# Side-chain changes in a minibinder for a halobacterial protein

The target is the Halobacterial output domain-containing protein, from Halobacteria.

Target sequence: MSDCRGSANPPQSTKVVEAVADELDVDPTDLEIPLTEVIDSDALDALLKGQDRSSSIRFSYYGYQVVVKGNGQVVLTENT

Starting binder: GEITVTFRNAKNGNRATFTFPRDRAILFRSKDVVLLAFPDGDRYDVLIADNGRGLRAIDARRYEVRDDGRVIVFLDENDREVYRFVQ

Backbone model:
């Protein structure tokens, strides 16, 4: 298995989980709620199909607003 | 400008919001359903966000506007109806 940390093209779910774990200052394997409990990965794939950085999907995970851009970039902000 | 569509994950009820440029797709809305027709050459990639059912994806060759804009019928390459949207 290749090392996906800091990779230019890791899976979307990996990027989200790593970003949230980093903000929480915990190991990604210590997150009790897996991403698949929060958002349907098939729905995520369908919405981002053929999209670029001008499109995004936003959802809540661990109290953060998670934004996944159509190019795969992940941005976290606090839910306020 | 941008268009924002919200749908709910059927498994746990969490909401997700999709935002995209206004000129990227043709948008049809009803009380419970949002339909996005993204042109792809001479066809459409059609995404259907239903509040109670989540997201579906279909392919369509073309669509027809009927009933004074209240009904949109999506057709395949054999002119068979693949989806009917009622506003």

All structures and effects on binding here are computed predictions, not measurements.

## 1. R15P and D45N

Q: What do R15P in binder strand 2 and D45N in strand 5 do?

A: This variant outperforms the starting design in silico and becomes the incumbent. Position 15 only grazes the target either way, while N45 rests against target K49, which D45 hardly reached. That closer fit may help, but neither change is tested alone.

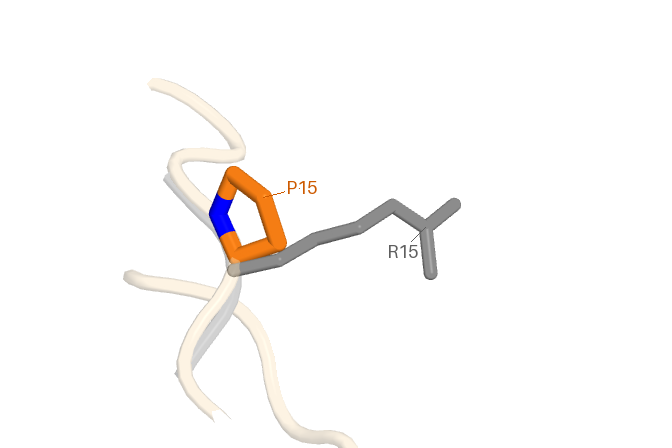
R15P, with the old side chain gray and the new one orange; target residues, blue in these close-ups, are too distant to appear. In every panel, a dashed line is a polar contact in that particular model; some don't hold up in repeat predictions, and the text doesn't count them.

## 2. A16I

Q: How does A16I, in strand 2, fare?

A: It ties with the incumbent in silico and is not kept. Alanine skims target I39, R58 and F59, whereas isoleucine packs against I39 and I57. The extra hydrophobic contact brings no evident gain.

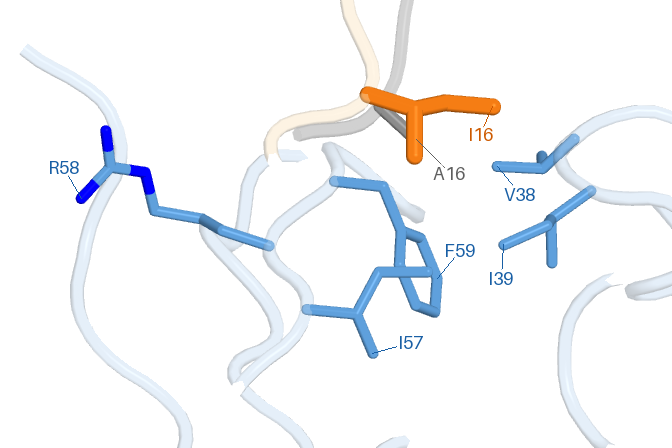
A16I beside target V38, I39, I57, R58 and F59.

## 3. N12S

Q: What comes of the loop change N12S?

A: The variant outperforms in silico and is carried forward. Both side chains hydrogen-bond to the backbone of target E37. The shorter serine may let its neighbors settle, since binder N9 now packs on target V38 and binder N14 bonds to its backbone. Binder R24 and L47 lose contact with target Q51 and A46, respectively.

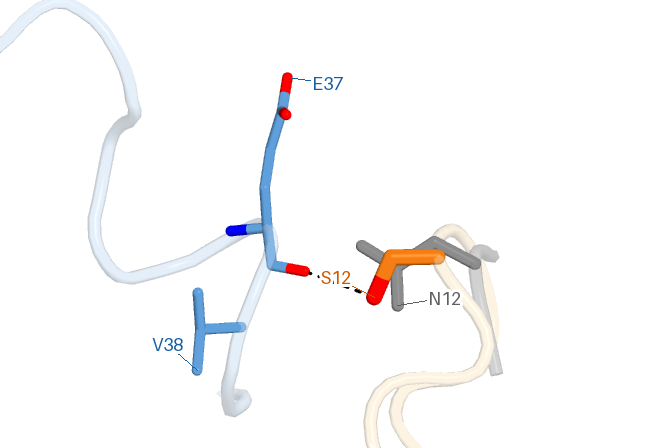
N12S with target E37 and V38.

## 4. N9D and A16I

Q: What if N9D, in strand 1, accompanies A16I?

A: Together they outperform in silico, giving a new incumbent. N9 engaged target T36 and V38; D9 instead packs on I39 and hydrogen-bonds to the D40 backbone. Binder I16 also meets target I39, while binder S12 and N14 gain backbone bonds to target V38 and S60, respectively. A16I was neutral earlier, which hints at N9D, though the benefit may need both.

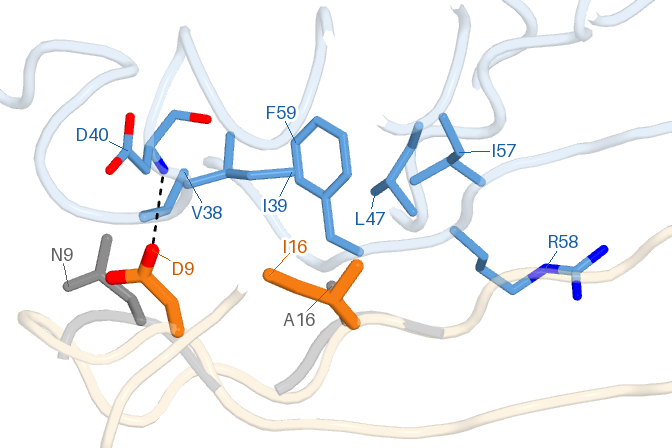
N9D and A16I near target V38, I39, D40, L47 and I57 to F59.

## 5. F38L and L47A

Q: How do F38L in strand 4 and L47A in strand 5 work together?

A: They underperform the incumbent in silico. Binder L38 reaches target L47, but the alanine no longer covers target A46. Binder F7 also leaves target L47, and binder D9 loses target I39 and D40, suggesting a disturbance beyond the changed sites.

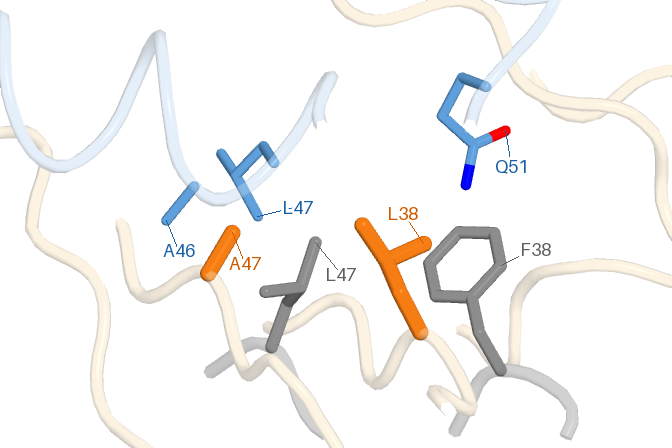
L47A and F38L with target A46, L47 and Q51.

## 6. F38Y

Q: What happens with F38Y?

A: The variant underperforms by a wide margin in silico. The ring goes from brushing target Q51 to brushing D52, while binder F7, D9 and N14 lose packing on target L47, I39 and V38, respectively. Perhaps F38 supports the binding face in a way that an added hydroxyl upsets.

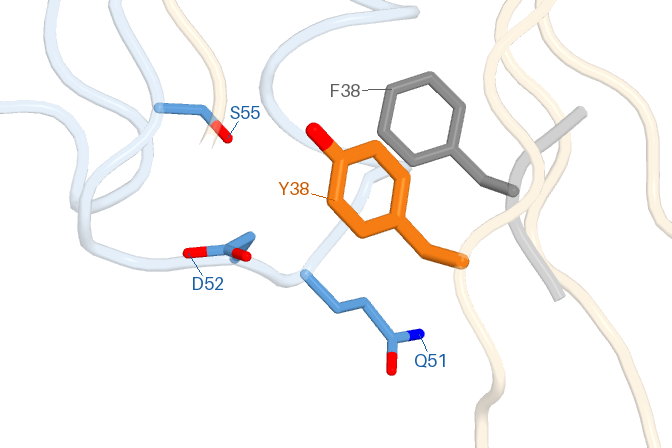
F38Y near target Q51, D52 and S55.

## 7. L47A

Q: What does L47A do alone?

A: In silico, it underperforms heavily. Alanine still touches target L47 but cannot span to A46, and binder F7 and F18 slip off target L47 and Q51, respectively. Leucine seems to hold a hydrophobic cluster together against this helix.

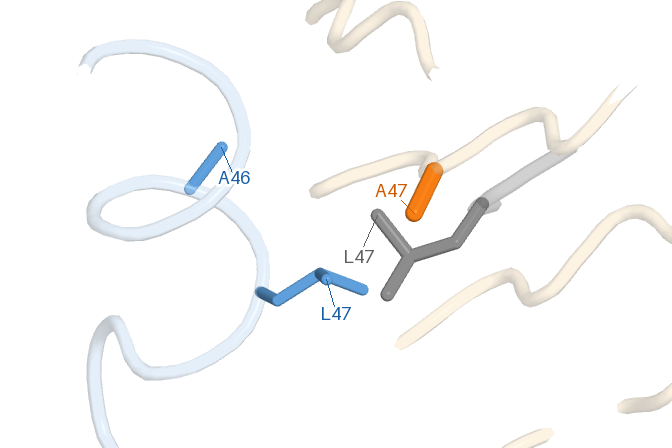
L47A facing target A46 and L47.

## 8. L47A and G54L

Q: And L47A with G54L, in strand 6?

A: This pair greatly underperforms in silico. Glycine had no steady contact, and L54 now packs on target A43. That does not make up for the shortened side chain nearby: target A46 is again uncovered, and binder F7 again loses target L47.

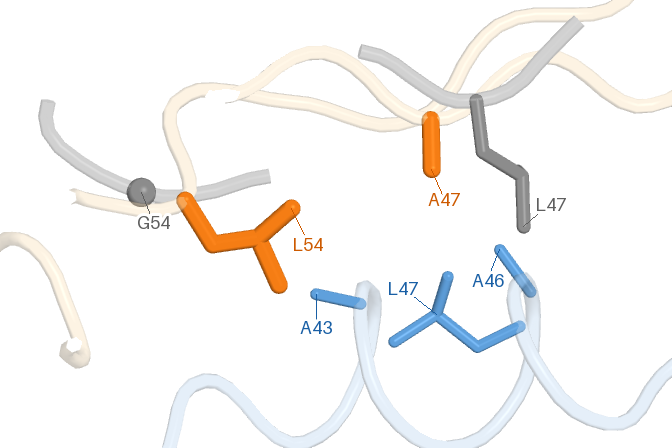
L47A and G54L against target A43, A46 and L47.

## 9. S12Y and T19N

Q: What follows from S12Y and, in strand 2, T19N?

A: The variant underperforms in silico. N19 keeps the main-chain pairing with target S56. Tyrosine trades serine's bond to the target V38 backbone for packing along E37 to D40. Binder D9 loses its hold and sits near the like charge of target D40, a possible repulsion.

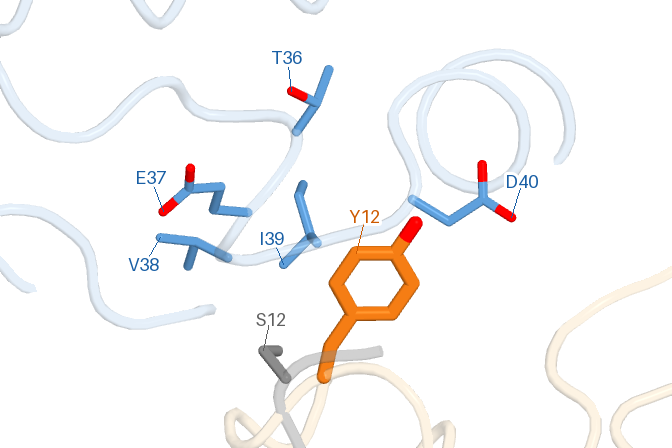
S12Y alongside target T36 to D40.

## 10. K31R and L47A

Q: How does the loop change K31R pair with L47A?

A: The combination underperforms in silico. Neither lysine nor arginine steadily touches the target, while A47 again gives up target A46. The contacts do not clearly explain why the penalty is milder than for L47A alone.

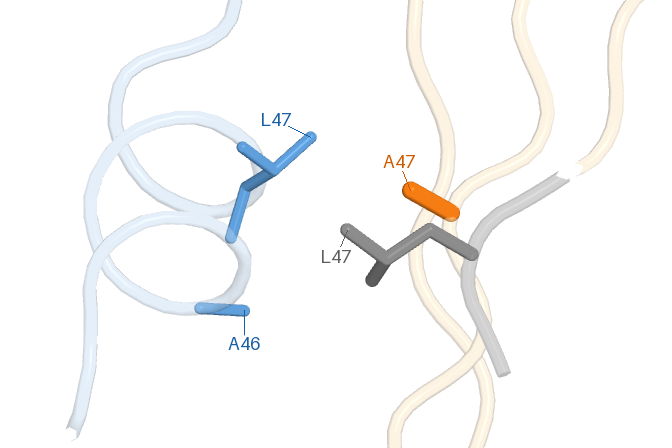
L47A next to target A46 and L47.

## 11. T6F

Q: What is the effect of T6F, in strand 1?

A: It runs level with the incumbent in silico and is not adopted. Neither side chain makes lasting contact with the target, so the ring presumably has nothing to offer the interface.

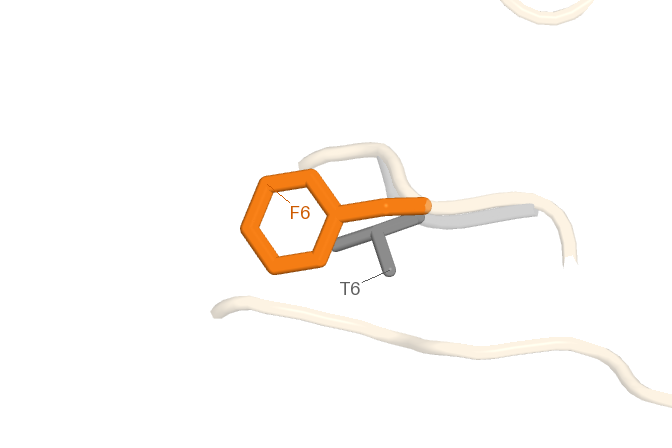
T6F, with no target residue near enough to draw.

## 12. N14D and R24K

Q: How do N14D in strand 2 and R24K in a loop fare?

A: They underperform sharply in silico. N14 bonded to the backbone of target V38 and S60; aspartate, lacking the amide's hydrogen-bond donor, makes no steady contact. K24 keeps the salt bridge to target D52 but drops arginine's bonds to Q51, S54 and S55. Either loss could be responsible.

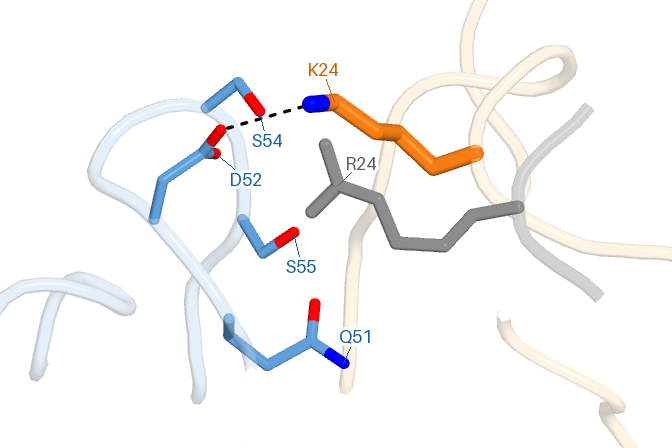
R24K with target Q51, D52, S54 and S55.

## 13. S12A and L47F

Q: What about S12A with L47F?

A: In silico, the variant underperforms by a long way. A12 touches target V38 but has no hydroxyl to bond with it, and binder N14 loses that residue too. F47 still covers target A46 and L47, yet binder F7 loses its packing there, perhaps crowded out. The two effects cannot be separated.

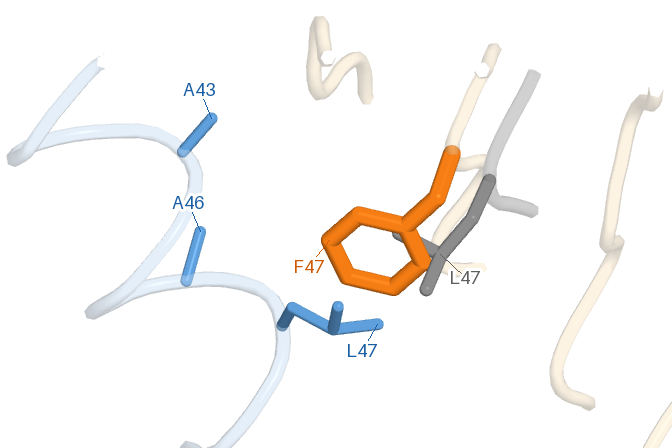
L47F near target A43, A46 and L47.

## 14. P15K and F20Y

Q: What do P15K and F20Y, both in strand 2, bring?

A: The pair substantially underperforms in silico. Position 15 still grazes target R58 and F59, position 20 still grazes S54 and S55, and binder F18 shifts from target Q51 to S55. These small differences leave the drop unexplained.

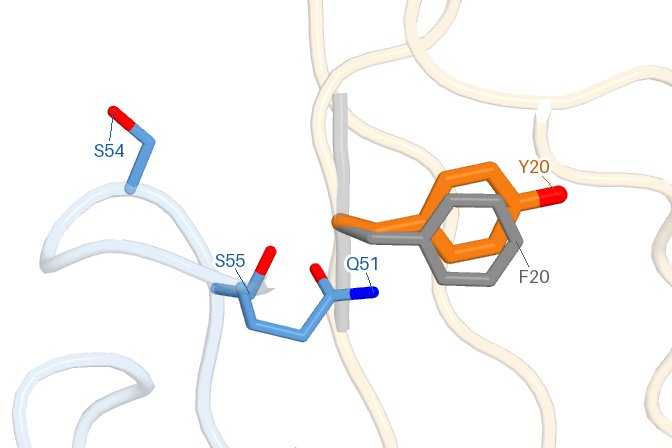
F20Y beside target Q51, S54 and S55.

## 15. I16M and A57L

Q: How does I16M do with A57L, in strand 6?

A: This variant underperforms in silico. The longer methionine leaves target I39 for L44 and I57, while position 57 only skims target A46 either way. Binder N14 loses its bond to target S60, and binder D9 lies close to the like-charged target D40, so the neighboring polar contacts may be suffering.

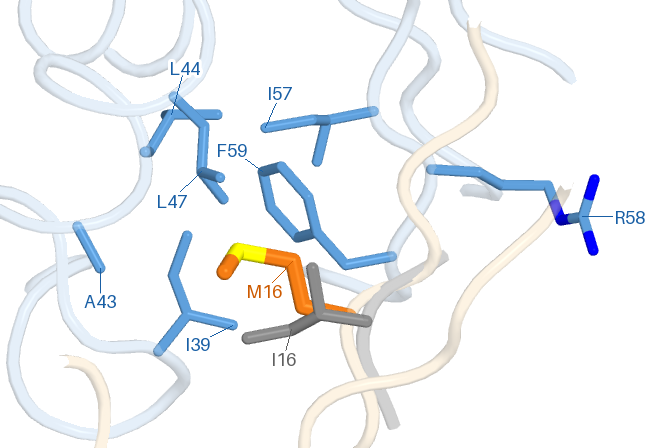
I16M among target I39, A43, L44, L47 and I57 to F59.

## 16. F38L

Q: What does F38L do by itself?

A: It underperforms severely in silico. Leucine reaches target L47, and binder D40 gains a salt bridge to target K49, but binder F7 and D9 lose their contacts. As with F38Y, replacing this phenylalanine seems to unsettle strand 1. Why F38L and L47A cost less together than apart is unclear.

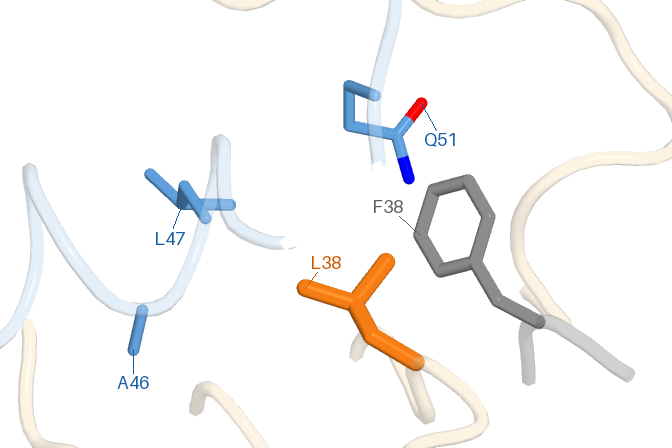
F38L with target A46, L47 and Q51.

## 17. G54L

Q: And G54L on its own?

A: The variant markedly underperforms in silico. L54 gains target A43, but neighboring binder L55 loses both target A43 and L47. Glycine may provide the room or backbone shape that L55 needs.

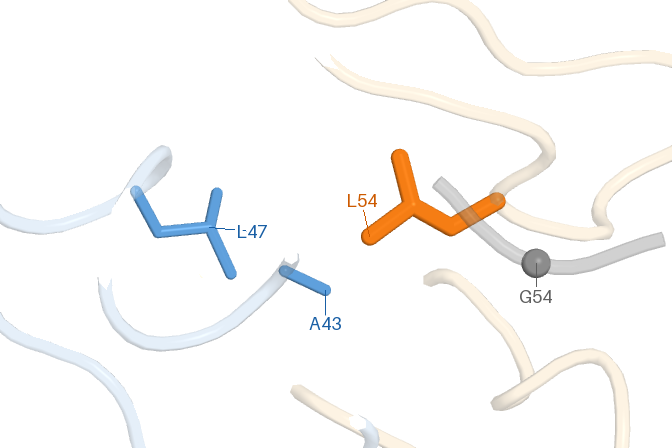
G54L near target A43 and L47.

## 18. S12L and P15H

Q: What results from S12L with P15H?

A: Together they underperform badly in silico. H15, like proline, hardly meets the target. L12 lies against target E37 and V38 without serine's hydrogen bond, and binder D9 and N14 lose packing. This fits a preference for a small polar residue at 12, although P15H may contribute.

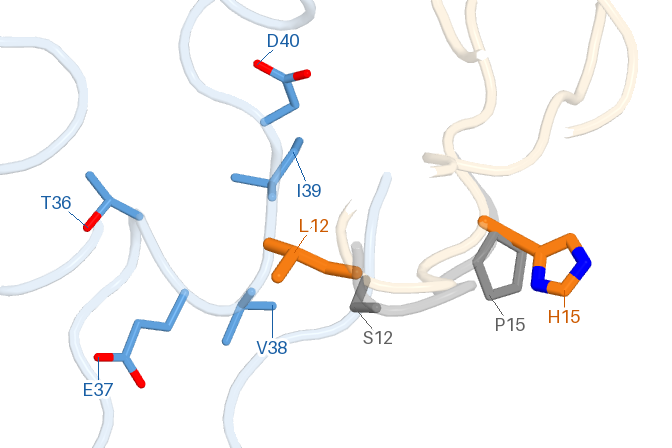
S12L and P15H, shown with target T36 to D40.

## 19. F7Y and L47W

Q: How do F7Y, in strand 1, and L47W fare?

A: They underperform the incumbent by a large margin in silico. W47 retains target A46 and L47, but Y7 has no steady contact where phenylalanine packed on target L47. The added hydroxyl, the bulky indole or both may disrupt the cluster.

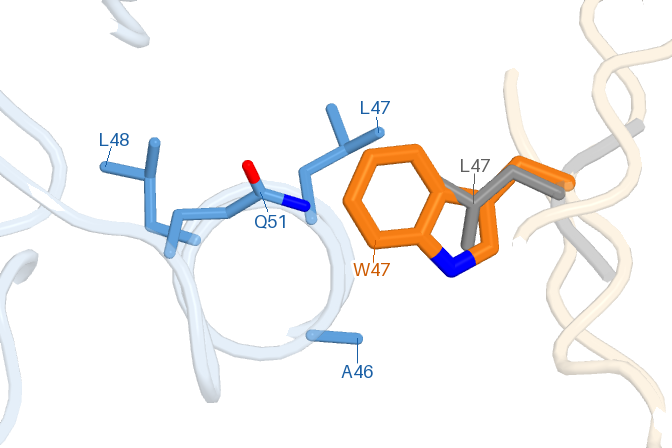
L47W facing target A46, L47, L48 and Q51.

## What this target wants

The best design is variant 4, carrying N9D, N12S, R15P, A16I and D45N. It far outperforms the start in silico, with a confidently predicted interface.

Final binder: GEITVTFRDAKSGNPITFTFPRDRAILFRSKDVVLLAFPDGDRYNVLIADNGRGLRAIDARRYEVRDDGRVIVFLDENDREVYRFVQ

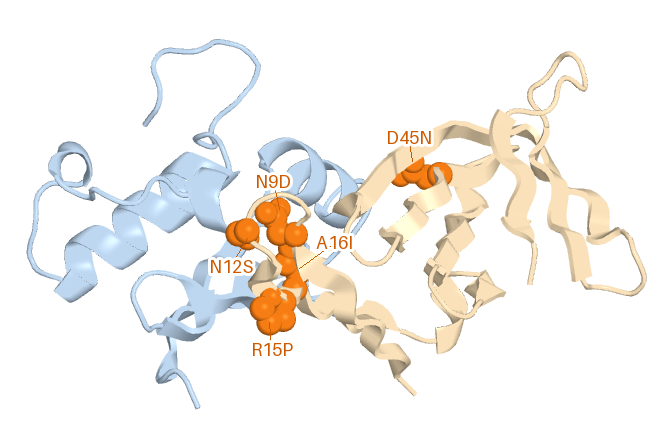
The final complex, with the target pale blue, the binder pale orange and side chains that differ from the start as orange spheres.

The predictions favor a binder strand paired with the target's, here through the backbones of binder T17 and T19 with target R58 and S56. Beside it, binder F7, F18, L47 and L55 gather on target L47, and binder I16 covers target I39. Leucine is preferred at binder 47: every variant with a smaller or aromatic residue there underperforms, though only alanine is tested alone.

Around these hydrophobic contacts, the predictions favor compact polar side chains that reach the target's backbone: binder D9 to D40, S12 to V38, and N14 to V38 and S60. Binder K11 and R24 pair with the acidic target E37 and D52, arginine adding hydrogen bonds that lysine misses, and binder N45 rests on target K49. The evidence for most of these comes from contacts and paired changes.

The predictions argue against replacing binder F38 or G54, although neither makes much contact, and against bulk at position 12. Here, a new contact often comes at the expense of those its neighbors already make.